The target was bacteriohemerythrin from an Omnitrophica bacterium.

Target sequence: MVLYKLDESTTTGIPTIDSQHKELFDRVNNLLMALTLAKGNEEVSNTVNFLESYIKVHLSTEEDFMIKNSYPGYPPHKAAHAVFTNNVLKLKKEFQERGATSNLAVAAKDLVGDWFMNHIRTVDMQYVPFLKDKIK

Starting binder sequence: MSKKELALRRIDRAFRPPQKKVRKLRKKAKKLDKGSEEFKEIKRKIYKLAFSFLEDMERIQEEAQ

Folding the sequences together gives this model.
């Protein structure tokens, strides 16, 4: 997969969540393209910061839905979010230490894009039967 | 050297030549009218180079598994 594209397997049917998933992957794709288009360090830095900021918003939105509705799977889901947050910190550290290199492209793909795609398909989908009719 | 470290080196070697070409093409594009056919052709070449690298990165990682 060259750039991330959502499909039926990544669709929760919860409009707010599905919209945020799309935005998150748009920001991952923007980072990958900024690297491959030889954008300058400032533009790459902005893209990394936008991605990090949006990930925080998205994870908070999901966790708030889970808490508000007493989702029984919240504790292991929050633990998965902690792993993802740490992956984003590793991505930022890679950029800070080595800049806009091929290693950053690999980190963006492995730590963020692929990780989160799998997270949606396996972990997010578990909350759908519980939350779908409770959230508009 | 681990398979992962070897793959990272292969990816870096695949990354550098397209990057050099993209930088030259972007410099040339800055001198052109954005509506011109020459500008549009350079942008198409740049995006083709970018997508080619992303495909190479994925392929190299798959081969390293």
């Amino acid at each position: 997969m060259v750039l991330y594209k959502l499909d039926e397997s990544t669709t929760t049917g919860i409009p707010t969540i599905d919209s945020q998933h799309k935005e998150l992957f748009d920001r991952v794709n923007n980072l990958l393209m900024a690297l491959t288009l030889a954008k300058g360090n400032e533009e790459v830095s902005n893209t990394v910061n936008f991605l990090e900021s949006y990930i925080k918003v998205h994870l908070s939105t999901e966790e708030d839905f889970m808490i508000k509705n007493s989702y029984p799977g919240y504790p292991p889901h929050k633990a998965a979010h902690a792993v993802f947050t740490n992956n984003v910190l590793k991505l930022k550290k890679e950029f800070q230490e080595r800049g806009a290199t091929s290693n950053l492209a690999v980190a963006a793909k492995d730590l963020v894009g692929d990780w989160f795609m799998n997270h949606i398909r396996t972990v997010d989908m578990q909350y759908v039967p519980f939350l779908k009719d409770k959230i508009k | 050297m681990s398979k992962k470290e070897l793959a990272l080196r292969r990816i870096d070697r695949a990354f550098r030549p397209p990057q050099k070409k993209v930088r030259k093409l972007r410099k040339k594009a800055k001198k052109l009218d954005k509506g011109s056919e020459e500008f549009k052709e350079i942008k198409r070449k740049i995006y083709k180079l970018a997508f080619s690298f992303l495909e190479d990165m994925e392929r190299i990682q798959e081969e390293a598994q």

All structures and effects on binding described here were computational predictions, and none was measured.

The first round made the edit F51→V in the binder's second helix, where F51 had packed against the target's V2, L3 and M33. The binder ended up with weaker predicted binding, so the starting design remained the parent sequence. V51 kept no steady contact with the target. Valine is hydrophobic but much shorter than phenylalanine, and it probably could not reach the nonpolar patch that the ring had covered.

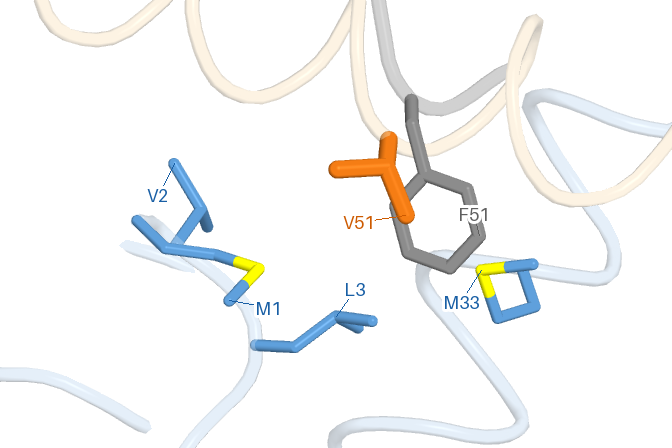
F51→V beside target M1, V2, L3 and M33, with the old side chain in gray, the new one in orange and target residues in blue. In every panel, a dashed line is a polar contact in that particular model; the discussion ignores those that don't recur across predictions.

Round 2 made E58→D, further along the same helix. E58 had hydrogen-bonded to the backbone of target M1 and rested against M1 and K109. Predicted recognition of the target improved, and this variant became the parent sequence. D58 gave up the M1 contacts and formed a salt bridge with K109. Aspartate carries the same charge on a shorter, less flexible arm, which may have placed it better for that lysine in this setting.

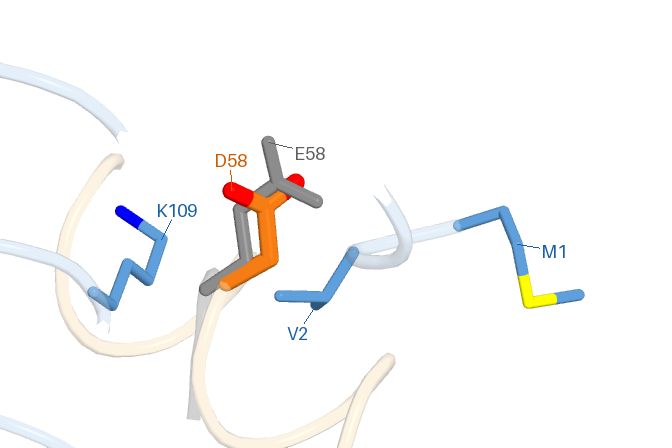
E58→D with target M1, V2 and K109.

Round 3 introduced S52→G at a second-helix position that had no steady contact with the target. The variant was a keeper, predicted to bind better, and became the parent sequence. G52 made no steady contact either, so the contacts did not explain the gain. Glycine usually destabilizes a helix, which made this a poor result to generalize from.

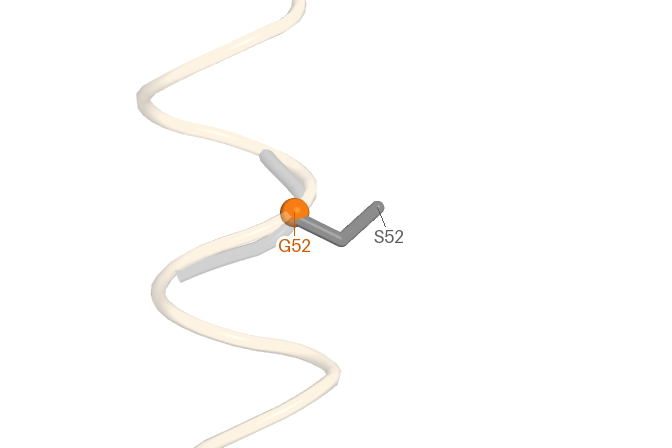
S52→G, with no target residue close enough to be drawn.

Round 4 tested D12→N in the first helix, where D12 had hydrogen-bonded to target S102. The edit was likely a large setback for binding and was discarded. N12 still bonded to S102 and also reached target N103. Elsewhere, however, binder Q19 lost a hydrogen bond to the backbone of target T36, and binder Q61 stopped packing against target K109. A charged carboxylate generally accepts hydrogen bonds more strongly than a neutral amide, so the swap may have loosened an anchor and let the binder shift. A new local bond was no guarantee of a better interface.

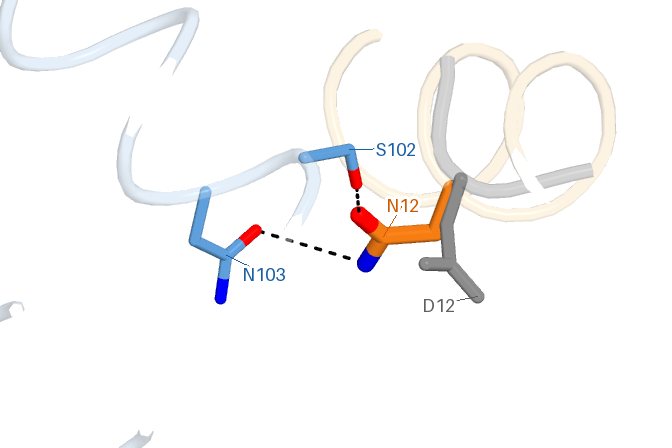
D12→N with target S102 and N103.

Round 5 combined I11→M in the first helix with Y47→L and F53→H in the second. On the target, I11 had touched V106, Y47 had lain against M33 and L37, and F53 had covered T36. Following these edits, the target was expected to be bound far worse than by the parent sequence, which stayed in place. The variant could not be docked with confidence, so no new contacts could be read. Remodelling packing on both helices, including the replacement of two large aromatic side chains, plausibly undermined the fit, but no single edit could be blamed.

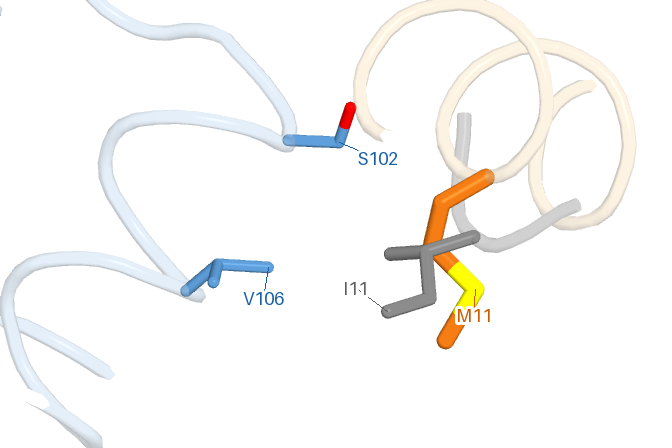
I11→M, with the variant laid onto the earlier design's pose, near target S102 and V106.

Round 6 made I42→T at a second-helix position with no lasting target contact. The binder ended up binding about as well as before in the prediction, and I42 was retained. T42 also stayed clear of the target, which probably explained why a smaller, more polar side chain mattered so little.

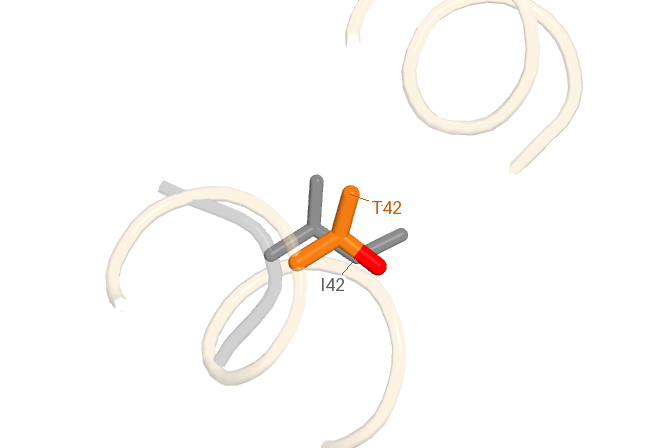
I42→T, with no target residue near enough to show.

Round 7 made A50→T in the second helix, where the alanine's methyl group had sat against target T36. Predicted recognition was far poorer than in the parent sequence, and the edit was dropped. T50 touched target T36 and L37, but binder Q19 lost its bond to the T36 backbone and binder V22 came away from target A38. The likely reason was crowding: where a helix lies this close to its partner, a branched side chain can act as a wedge and lift nearby residues off the surface.

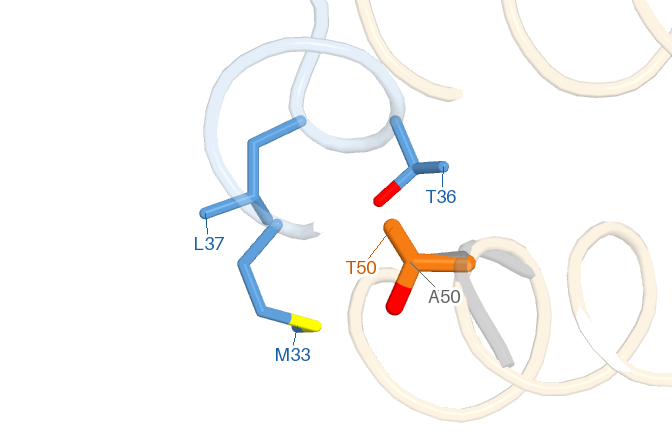
A50→T with target M33, T36 and L37.

Round 8 introduced K24→A in the first helix, where the lysine had not steadily engaged the target. The variant offered no predicted gain or loss, and the parent sequence stood. A24 was equally uninvolved, suggesting that neither the length nor the charge of this side chain mattered much to the interface.

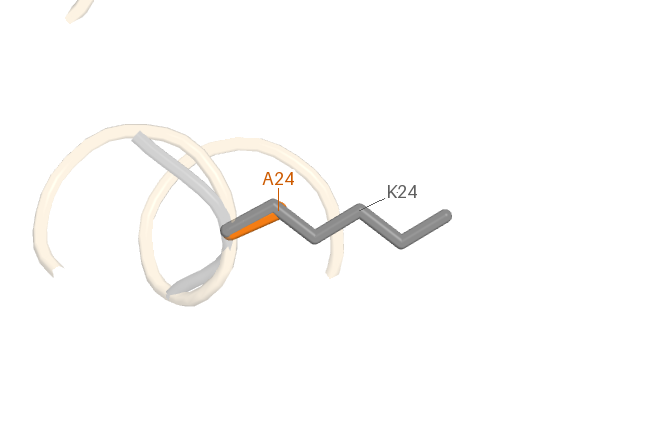
K24→A, with no target residue within drawing range.

Round 9 tested V22→I, also in the first helix. V22 had packed against target L37 and A38. The edit was likely a setback for binding and was not kept. I22 held on to L37 but lost A38, while binder R26 gained a hydrogen bond to the L37 backbone. Isoleucine is only one carbon larger than valine, yet that seemed enough to spoil a snug fit, and the new bond did not make up for it.

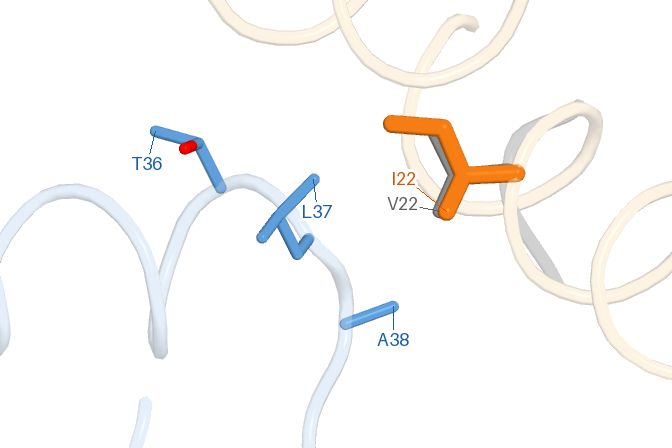
V22→I with target T36, L37 and A38.

Round 10 made F51→Q. In the current parent sequence, the ring packed against target L3 and M33. Following this edit, the target was predicted to be bound far worse, so F51 stayed. Q51 touched only target V2. Binder Q19 also lost its bond to the target's T36 backbone, and binder Y47 left target L37. Glutamine has more reach than valine, but its polar tip is a poor match for leucine and methionine. Together, the two substitutions suggested that this site needed both bulk and a nonpolar face.

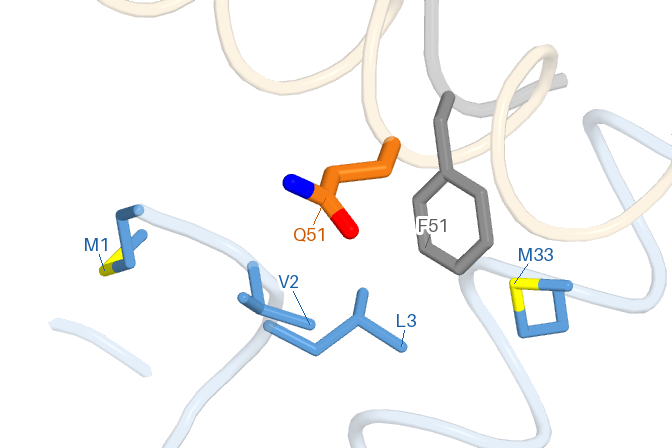
F51→Q with target M1, V2, L3 and M33.

Round 11 combined P18→S in the first helix with D58→E and Q61→R in the second. P18 had made no steady target contact, D58 had paired with target K109, and Q61 had hydrogen-bonded to target K109 and D110 while packing on the lysine. The binder ended up with better predicted binding, and all three edits passed into the parent sequence.

S18 remained away from the target. E58 kept the salt bridge to K109, recovered the hydrogen bond to the M1 backbone, and packed against M1, V2 and K109. R61 formed salt bridges with target D110 and D114, although it also lay against the like-charged K109. Binder K4 gained a salt bridge to D110, while binder L54 lost touch with target L32. Better charge matching around the target's lysine and aspartates was a plausible cause, and removing a proline may have eased the first helix, but the edits' contributions could not be separated.

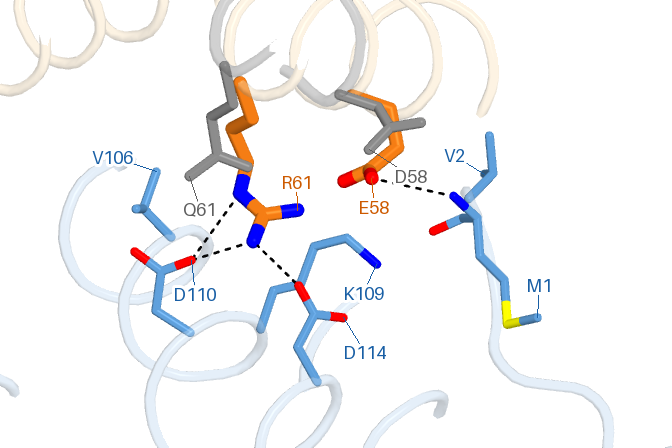
Q61→R and D58→E with target M1, V2, V106, K109, D110 and D114.

Round 12 brought together F51→Y, G52→S and R61→E, all in the second helix. F51 had covered target L3 and M33, G52 had no steady partner, and R61 had bridged to target D110 and D114 from beside K109. Predicted recognition was about equal to that of the parent sequence, so none of the edits was adopted. Y51 preserved the ring's packing, consistent with an aromatic suiting that site, and S52 stayed out of contact. E61 paired with K109 but sat near the like-charged D110. Binder E58 lost its own bridge to K109, binder V22 left target A38, and binder L54 regained target L32. This mixed-charge patch seemed able to accommodate either charge at position 61, though opposing effects among the edits could have cancelled.

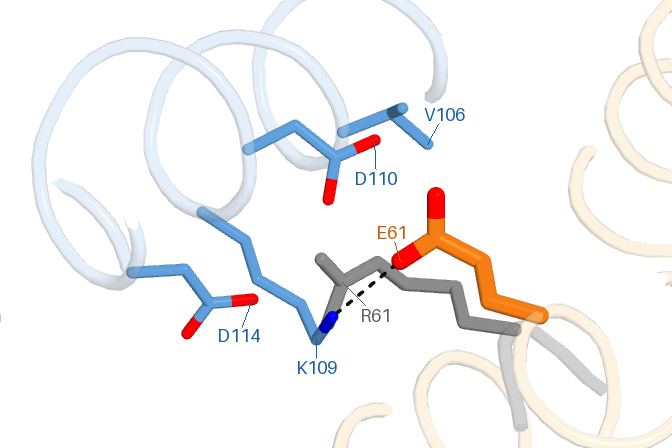
R61→E with target V106, K109, D110 and D114.

Round 13 made L8→Q in the first helix, where the leucine had leaned on target V106. The variant brought no predicted gain or loss, and L8 was retained. Q8 instead hydrogen-bonded to target S102 and packed against N103, while the salt bridge from binder K4 to target D110 disappeared. With both polar and nonpolar partners in reach, this position apparently traded one kind of contact for another at little cost.

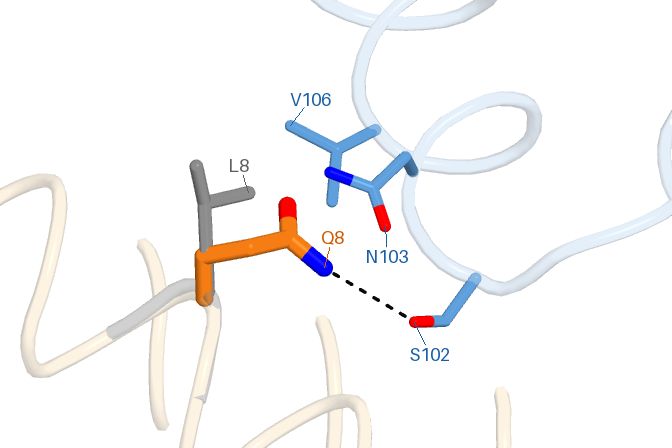
L8→Q with target S102, N103 and V106.

Round 14 combined F15→S and R26→N in the first helix with L54→T in the second. F15 had packed against target T101 and S102, R26 had only grazed target L37, A38 and K39, and L54 had rested on target V2 and T36. The combination was likely a large setback for binding and was discarded. No reliable bound arrangement emerged. Shrinking a hydrophobic side chain on each helix to a small polar one probably removed too much packing, although no edit was tested alone.

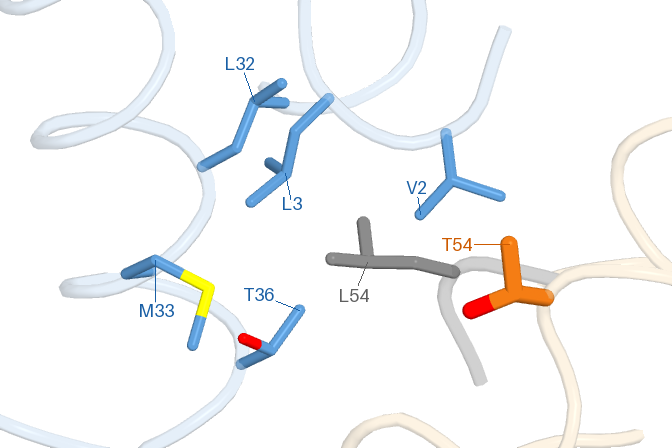
L54→T, with the variant laid onto the earlier design's pose, near target V2, L3, L32, M33 and T36.

Round 15 introduced L54→R, E55→R and R61→N in the second helix. On the target, L54 had packed against V2 and T36, E55 had just brushed V2, and R61 had paired with D110 and D114 while lying along K109. Following these edits, the target was expected to be bound far worse, and the parent sequence was unchanged. The modelled binder took up a different position: R54 lay against target N49, N61 hydrogen-bonded to and packed on target S53, and R55 had no steady partner. Putting a long, charged side chain into a largely nonpolar contact while removing R61's charge may have made the original site unfavorable. The new contacts described another pose and said little about any one edit.

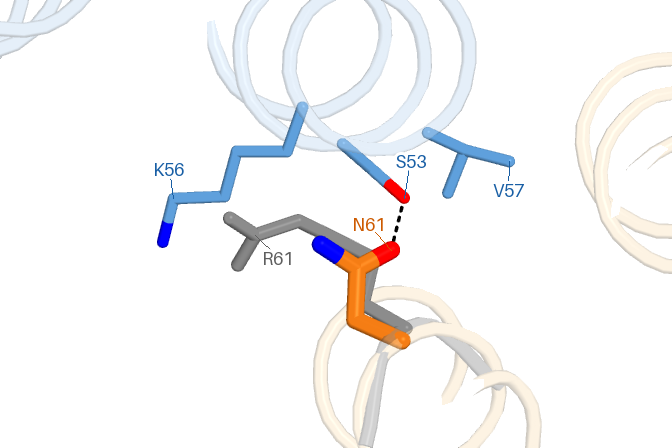
R61→N, with the old binder laid onto the new pose, near target S53, K56 and V57.

Round 16 tested F15→Y, where the first-helix ring had packed against target T101 and S102. The binder ended up with about the same predicted binding, and F15 stayed. Y15 preserved that packing and added a hydrogen bond to the backbone of target L35. The ring probably did most of the work, since a hydroxyl that bonds to a partner must also give up its bonds to water.

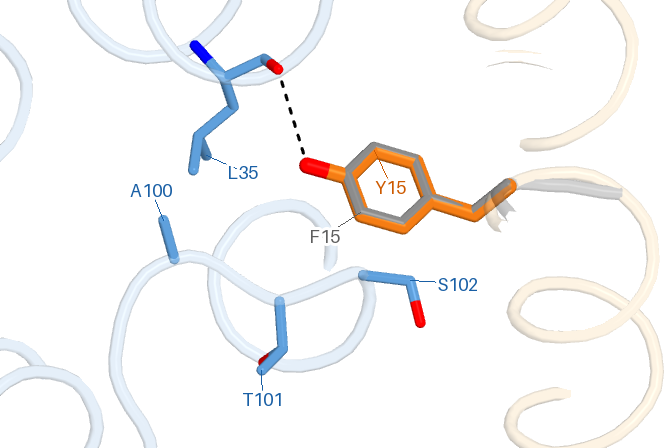
F15→Y with target L35, A100, T101 and S102.

Round 17 made E58→R. The glutamate had bonded to the backbone of target M1, packed against M1, V2 and K109, and formed a salt bridge with K109. Predicted recognition was about equal to that of the parent sequence, and the edit was not adopted. R58 merely skimmed V2, while binder F51 picked up packing on that same target residue. The contacts did not readily explain why so much could be lost without penalty. Despite the earlier gain with aspartate, an acid at position 58 appeared dispensable in this background.

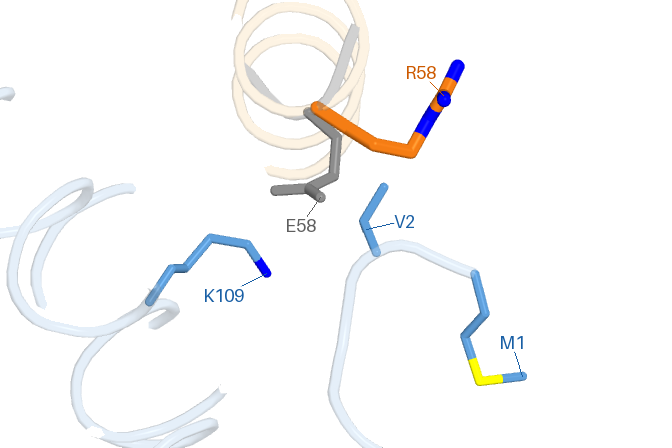
E58→R with target M1, V2 and K109.

The best design overall was the parent sequence established in round 11. It differed from the start by P18→S, S52→G and Q61→R, with position 58 back at its original glutamate. It was predicted to bind far better than the starting design, with a confidently modelled interface.

Final binder sequence: MSKKELALRRIDRAFRPSQKKVRKLRKKAKKLDKGSEEFKEIKRKIYKLAFGFLEDMERIREEAQ

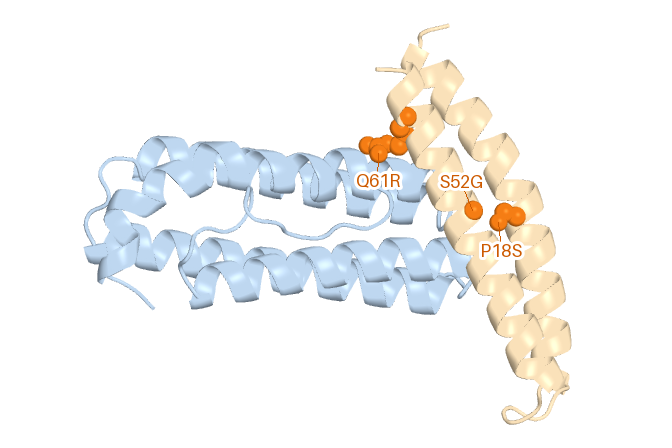
The whole final complex, with the target in pale blue, the binder in pale orange and the side chains that differ from the start as orange spheres.

The predictions favored a binder that packed closely against the target's V2, L3 and the stretch from M33 to A38. That meant an aromatic ring at binder position 51, a small alanine at 50, and valine over isoleucine at 22. They also favored aspartate at 12 facing target S102, and accepted either phenylalanine or tyrosine at 15. Binder I11, Y47, F53 and L54 looked worth preserving, though they were changed only in groups. Binder M57, packed on target A105, V106 and K109, was never varied. Nor was binder Q19, whose bond to the target's T36 backbone vanished in several of the largest predicted setbacks.

Around target K109, D110 and D114, the best design used binder K4, E58 and R61 for salt bridges, but the predictions tolerated other charge arrangements there, as well as a polar residue at binder position 8. The changes they disfavored were shortening position 51 or making it a polar amide, adding bulk at 22 or 50, neutralizing D12, and replacing several packing residues at once.